Student: The target is a HAD-IA family hydrolase from an unclassified Akkermansia. Its site combines helices, loops and an exposed strand, and the binder is a nanobody.

Target: MTAFRQLYALFESGGLRSEEFISRGMEITNFQGSADEFSFRWCDIFAPIHPMHDFCAWMKERSVRLVLFSNTNPLHEEEIRKSAFYRFFDNVVYSYVVGEMKPGDGMYEYAVSGLKLDPAETLYVDDLAENILTGKVFGFRSYRFDPMRVEQNVEELKSIFGV

Starting nanobody: DVQLVESGGGLVQPGGSLRLSCAYSGSTSNVFRVDWYRQAPGKERELVAGIRISRTNYADSTNYADSVKGRFTISRDSAKNTVYLQMNSLKPEDTAVYYCNAADRRRGVINLYWGQGTQVTVSS

Predicted starting complex, target first:
């Protein structure tokens, strides 16, 4: 799996086309099936999180600018666009488009410069401690999200907006 | 900045056809993708069809949700900054507000733009 982890990192930093990822991933894992079956199983890991969807709607009612800031790849991006919450985002910053992954500085530099963000007026939410650390270094007001405590996290985040 | 205007919605009987248009204007030179979404009453917004705009002389790339494949066709007029959704063999379950979504890309950042929507009602 070390070889697959390296392939995945390359795919998520924009170094591979989807077809190359599928072909090389099937080889490395000895996948017994078609390329379409591999691609389906790769994409079938995404599930909706309803409290987060409602929180995004709540923020848009208050005219909050929403940016989807994600380490992702072209195959998962297709699933993201099918998600019910996708419509709430004004901008997206994806690792495979930038060519670097979080917590690398490039993701944050491109978000700040490309979207003209003021980090001091931007709330940064991420579930990984190393990403939150980098966000704080860039001056973002940062909140570490716990996916196992979505409703509690949403209530805490709402209180930041004074509700 | 990109502005989107949807048109072509209306009331149609089951089995009928409609053609929706999404005209995008403003700073359009970096628009690389236009998608159609729909939202039925009480349902979440869902992706229906998409077109990735080719910067070459070759055809654009298209994709479709399974529920509309074979009945809907997305296309683009390259001269007019307009994307069409041809909807044939319409069913009551196609009743929804239809939205277009455009994406442009600038230095690793993707900006998203939404239209206001156009109502499609399929009813006898």

How do they meet?

Tutor: Every structure and outcome here is computed, with nothing measured in a lab. Numbering runs sequentially along each chain. In the nanobody's CDR3 loop, Ile110 and Leu112 form backbone hydrogen bonds with target Val92 and Asp90. In CDR1, Arg33 and Asp35 form salt bridges with target Glu77 and Arg81. Each mutant is built on and compared with the best design so far, the reference.

Student: What happens with isoleucine in place of Arg107 and leucine in place of Ile110?

Tutor: The mutant ranks far worse. Arg107 only grazes target Tyr110, while binder Ile110 rests against target Val92. The mutant has no reliable placement, and neither mutation can be singled out.

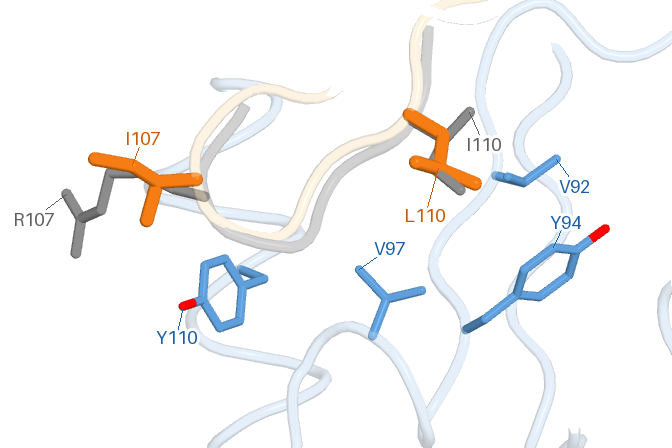
Isoleucine at 107 and leucine at 110 near target Val92 and Tyr110, with old side chains gray, new ones orange and target residues blue. Only one of the repeated predictions is pictured each time, with dashes for its possible hydrogen bonds; the text counts only contacts that most of the models share.

Student: And alanine in place of Leu112?

Tutor: It is predicted to be very damaging. Leu112 lies against target Tyr86 and Asp90, and without it no convincing complex emerges. Alanine can make the same backbone bond, so the missing hydrophobic bulk probably matters.

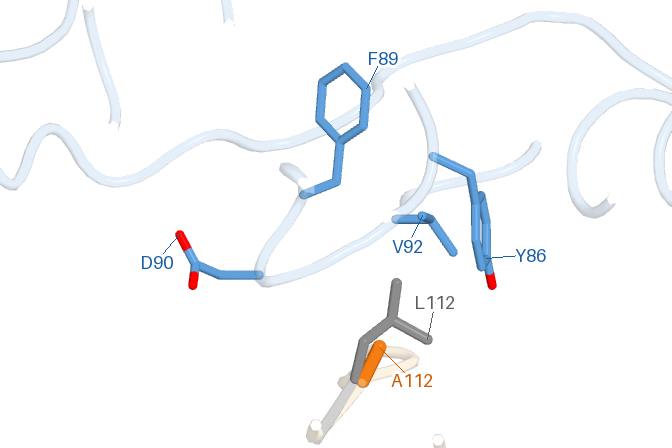
Alanine at 112, laid onto the reference pose, near target Tyr86, Phe89 and Val92.

Student: Tyrosine in place of Arg33, with arginine in place of Leu112?

Tutor: This pair underperforms badly in silico. It removes the charge facing target Glu77 and adds one beside target Tyr86. Either might explain why its position becomes uncertain.

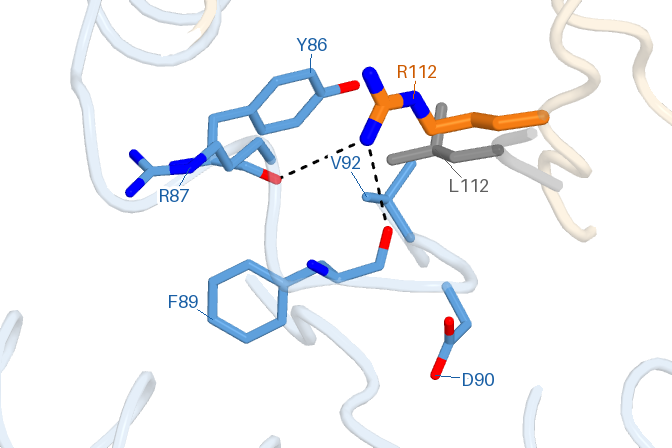
Arginine at 112 near target Tyr86 and Asp90.

Student: What about serine in place of Arg33 and glutamate in place of Asp35?

Tutor: They rank far worse, with no dependable pose. Serine cannot keep the salt bridge to target Glu77, and the longer glutamate may fit poorly against target Arg81.

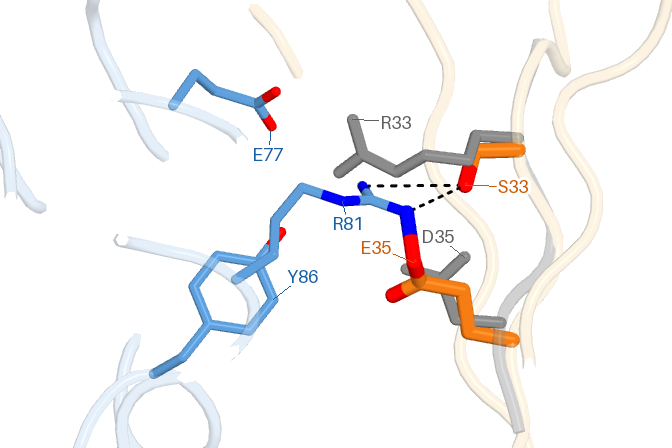
Serine at 33 and glutamate at 35 near target Glu77 and Arg81.

Student: Phenylalanine in place of Asn111?

Tutor: That is predicted to be helpful and joins the reference. A hydrogen bond to target Asn91 gives way to packing against target Leu115, suggesting that this spot prefers a hydrophobic partner. Binder Arg107 also gains a hydrogen bond to the backbone of target Gly114.

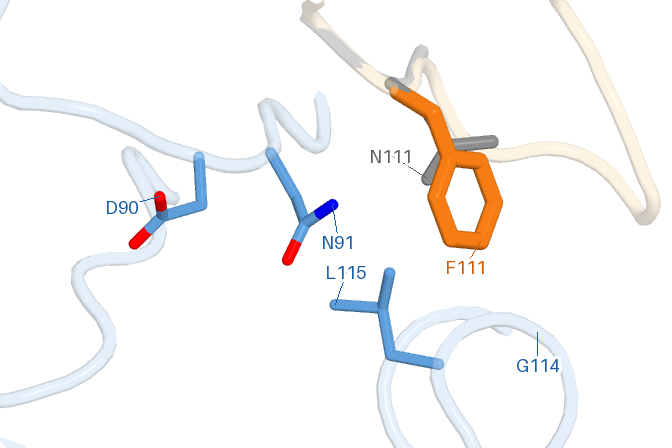
Phenylalanine at 111 near target Asn91 and Leu115.

Student: How do aspartate in place of Ala103 and phenylalanine in place of Asp104 fare?

Tutor: They outperform the reference in silico, and both carry forward. Neither old residue touches the target steadily, nor does Phe104. Asp103 forms a salt bridge with target Arg81 despite the like charge of nearby Glu77, while binder Arg33 switches to target Glu78. The added bridge is a plausible cause, though no mutant isolates it.

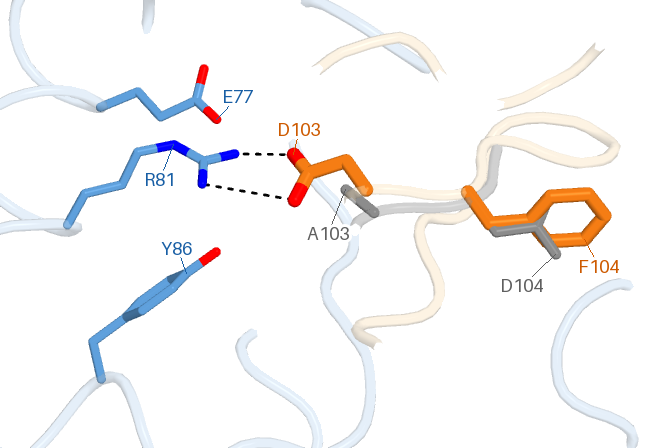
Aspartate at 103 and phenylalanine at 104, with target Glu77 and Arg81.

Student: Serine in place of Arg55, with histidine in place of Gly108?

Tutor: This mutant ranks better and becomes the reference. Histidine leans on target Tyr110, which glycine hardly reaches, and binder Arg105 gains a hydrogen bond to target Tyr96. Position 55 has no stable contact either way, but could contribute indirectly.

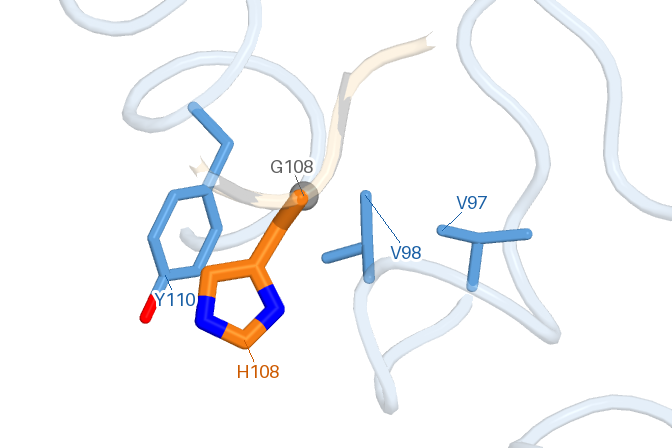
Histidine at 108 near target Val97, Val98 and Tyr110.

Student: Histidine in place of Arg52 and leucine in place of Phe111?

Tutor: Together they are predicted to be very harmful. Arg52 pairs with target Glu77 and Glu78, whereas the shorter, mostly neutral histidine just brushes Glu78. Leu111 still meets target Leu115. Lost charge pairing may be responsible, but so may the lost aromatic ring at 111.

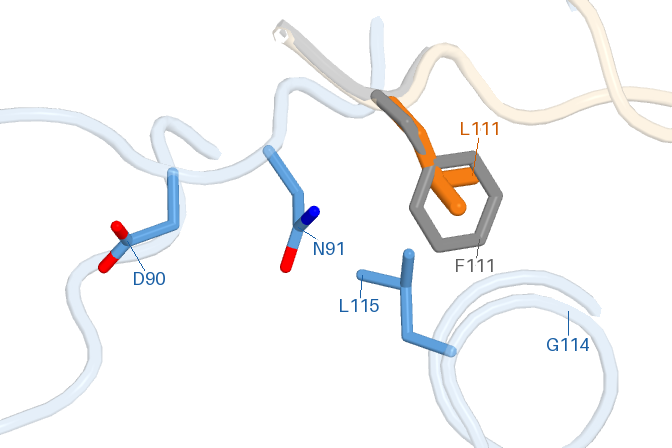
Leucine at 111 near target Asn91 and Leu115.

Student: What of asparagine in place of Asp103 and valine in place of Ile110?

Tutor: The mutant ranks far worse. The salt bridge to target Arg81 becomes a hydrogen bond, and valine keeps its contacts with target Val92 but no longer reaches Tyr94. Charge, reach or both seem to matter.

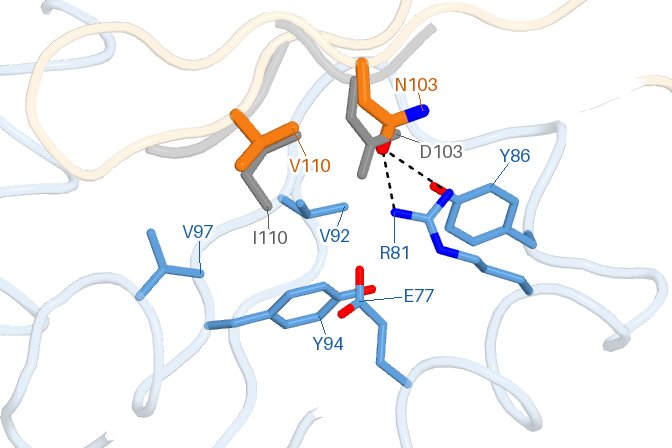
Asparagine at 103 and valine at 110, with target Arg81, Val92 and Tyr94.

Student: And arginine in place of Leu112, alone?

Tutor: It underperforms in silico. Arginine keeps the backbone bond to target Asp90 and adds hydrogen bonds to the backbones of Tyr86 and Phe89. However, packing against Phe89 disappears, and binder Tyr37 loses contact with target Arg81 and Tyr86. The new bonds may not repay the cost of putting a charge among hydrophobic residues.

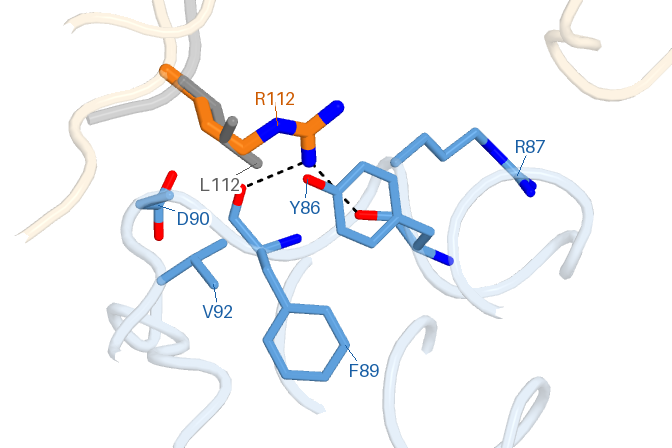
Arginine at 112 near target Tyr86, Phe89 and Asp90.

Student: Arginine in place of Ser55, with asparagine in place of Phe111?

Tutor: Restoring these starting residues is predicted to be very damaging. Position 111 trades packing against target Leu115 for its former hydrogen bond to Asn91, while 55 still has no steady partner. This fits the earlier gain from phenylalanine alone, though Arg55 may share the blame.

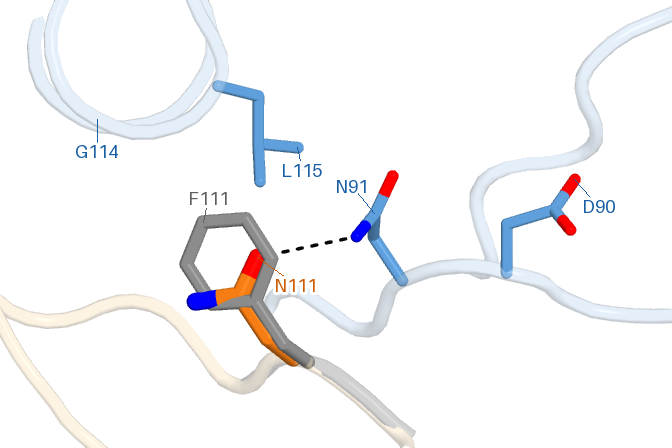
Asparagine at 111 near target Asn91 and Leu115.

Student: Lysine in place of Arg52?

Tutor: It is predicted to be tolerated, ranking about level, so the reference keeps arginine. Lysine holds the salt bridge to target Glu78 but not Glu77, suggesting that a positive charge reaching Glu78 is enough.

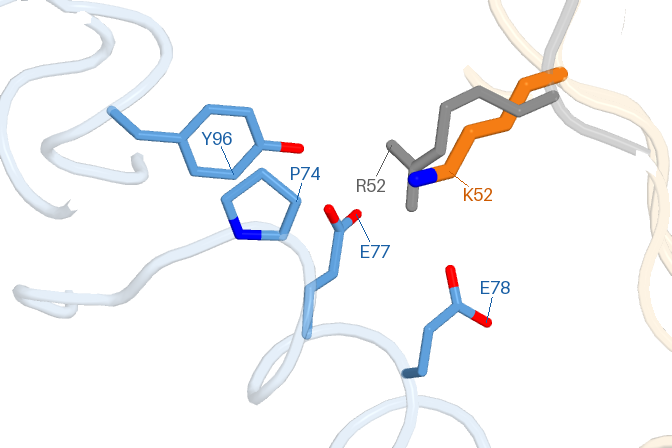
Lysine at 52 near target Glu77 and Glu78.

Student: How about tryptophan in place of Arg105 and asparagine in place of His108?

Tutor: The pair underperforms severely in silico and cannot be placed with confidence. In the reference, Arg105 touches target Tyr96 and Val97, and His108 meets target Tyr110. Tryptophan may be too bulky, or asparagine too small.

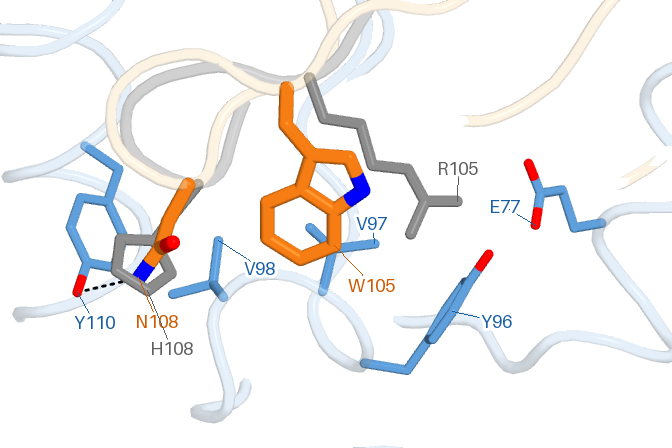
Tryptophan at 105 and asparagine at 108, with target Tyr96, Val97 and Tyr110.

Student: Leucine in place of Val31 and methionine in place of Val34?

Tutor: These are predicted to be advantageous, and both enter the reference. Neither position touches the target steadily before or after, and some contacts vanish, including the bridge from binder Arg52 to target Glu77. The contacts do not explain this gain.

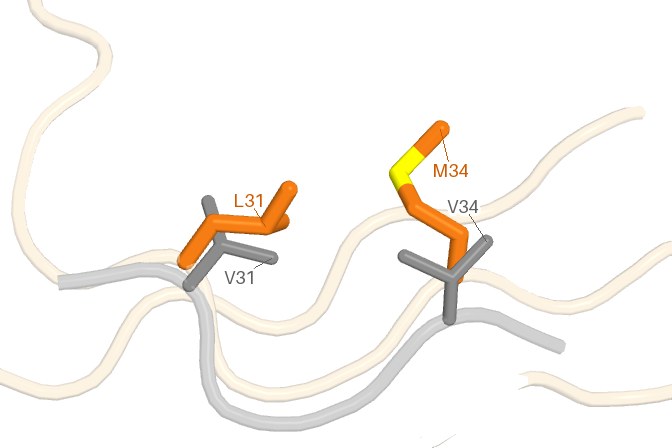
Leucine at 31 and methionine at 34, with no target residue close enough to draw.

Student: Methionine in place of Arg107, with leucine in place of Val109?

Tutor: That ranks far worse. Arg107 bonds to the backbone of target Gly114, and Val109 nestles among target Val93, Tyr110, Gly114 and Leu115. The mutant docks differently, with Met107 unengaged and Leu109 against target Met1, Phe4 and Arg5. Perhaps leucine overfills the original niche, or the lost bond matters.

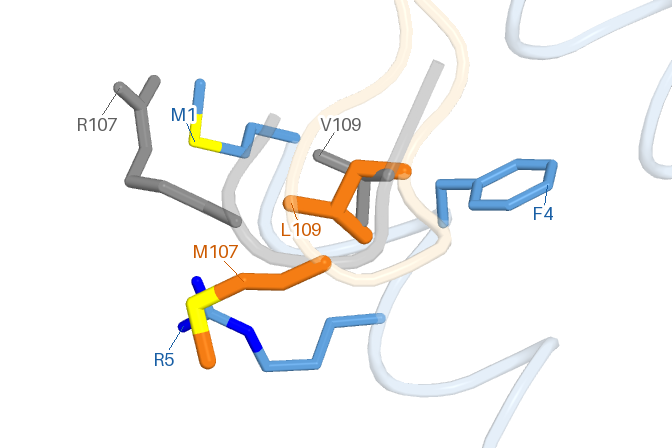
Methionine at 107 and leucine at 109, with target Met1, Phe4 and Arg5 and the reference laid onto the mutant's pose.

Student: Tyrosine in place of Arg33 and phenylalanine in place of Arg105?

Tutor: They are predicted to be very harmful, leaving no trustworthy pose. In this reference, Arg33 pairs with target Glu78 and Arg105 with target Glu77. Uncharged rings probably suit that acidic patch poorly.

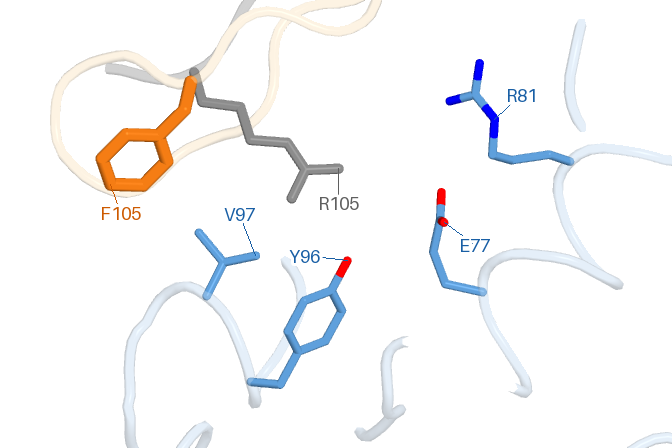
Phenylalanine at 105 near target Glu77, Arg81 and Tyr96.

Student: What does methionine in place of Ile110 do?

Tutor: It underperforms heavily in silico. Isoleucine pairs its backbone with target Val92 and packs against Val92 and Tyr94. With methionine the nanobody shifts, setting that residue against target Phe4, Phe38, Arg41 and Trp42. Isoleucine's branching next to the backbone favors a strand shape, which may support the original pairing.

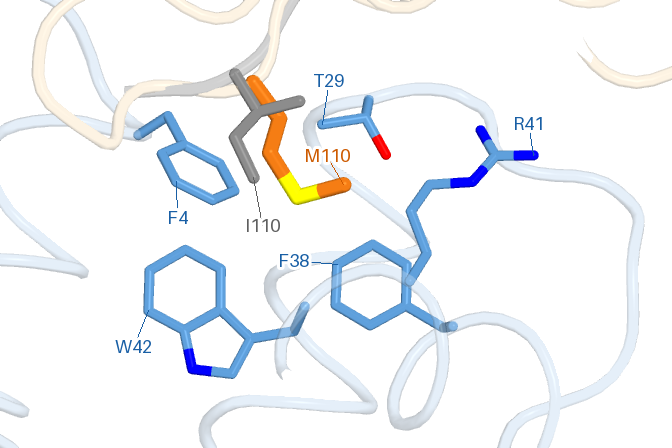
Methionine at 110 near target Phe4, Phe38 and Trp42, with the reference laid onto the mutant's pose.

Student: Glutamate in place of Asp35, with threonine in place of Leu112?

Tutor: This ranks far worse, and its placement is uncertain. Glutamate lengthens the acid facing target Arg81, while the small, polar threonine probably cannot match leucine's packing against target Tyr86, Phe89 and Val92. Their effects cannot be separated.

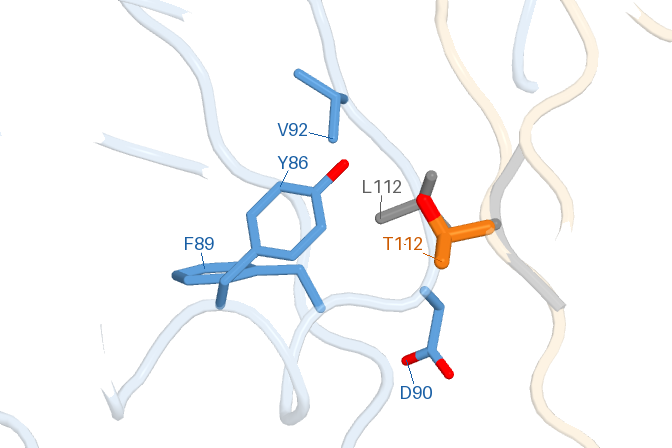
Threonine at 112, laid onto the reference pose, near target Tyr86, Phe89 and Val92.

Student: Which design is best overall?

Tutor: The one carrying Leu31, Met34, Ser55, Asp103, Phe104, His108 and Phe111. It ranks far better than the start, with a confidently predicted interface.

Final nanobody: DVQLVESGGGLVQPGGSLRLSCAYSGSTSNLFRMDWYRQAPGKERELVAGIRISSTNYADSTNYADSVKGRFTISRDSAKNTVYLQMNSLKPEDTAVYYCNADFRRRHVIFLYWGQGTQVTVSS

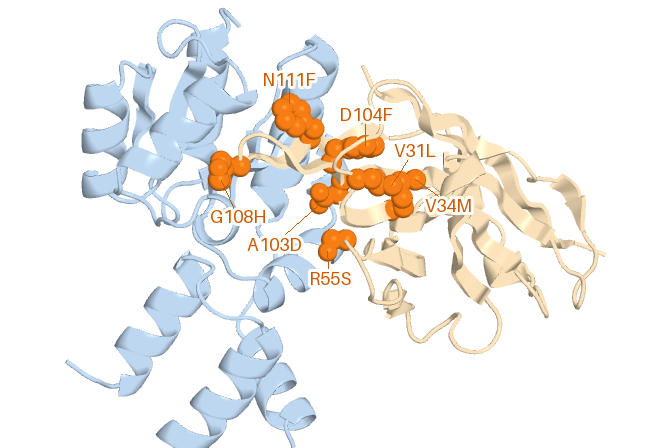
The final complex, with the target pale blue, the binder pale orange and side chains that differ from the start as orange spheres.

Student: So what does this target want from a binder?

Tutor: The predictions favor a hydrophobic CDR3 stretch whose backbone pairs with target Asp90 and Val92. Single mutations give the clearest support: isoleucine at 110 against target Val92 and Tyr94, phenylalanine at 111 against target Leu115, and leucine at 112 against target Tyr86, Phe89 and Val92.

With less certainty, since the evidence comes mostly from paired mutations, they favor aspartates at 35 and 103 facing target Arg81, and positive side chains at 33, 52 and 105 near target Glu77 and Glu78. The same goes for binder Arg107, His108 and Val109 around target Tyr110 and Gly114.

They disfavor small or charged residues at 112, methionine at 110, and combinations that neutralize those charged partners. Even conservative swaps deserve caution, because the modelled interface appears sensitive to side-chain length and branching.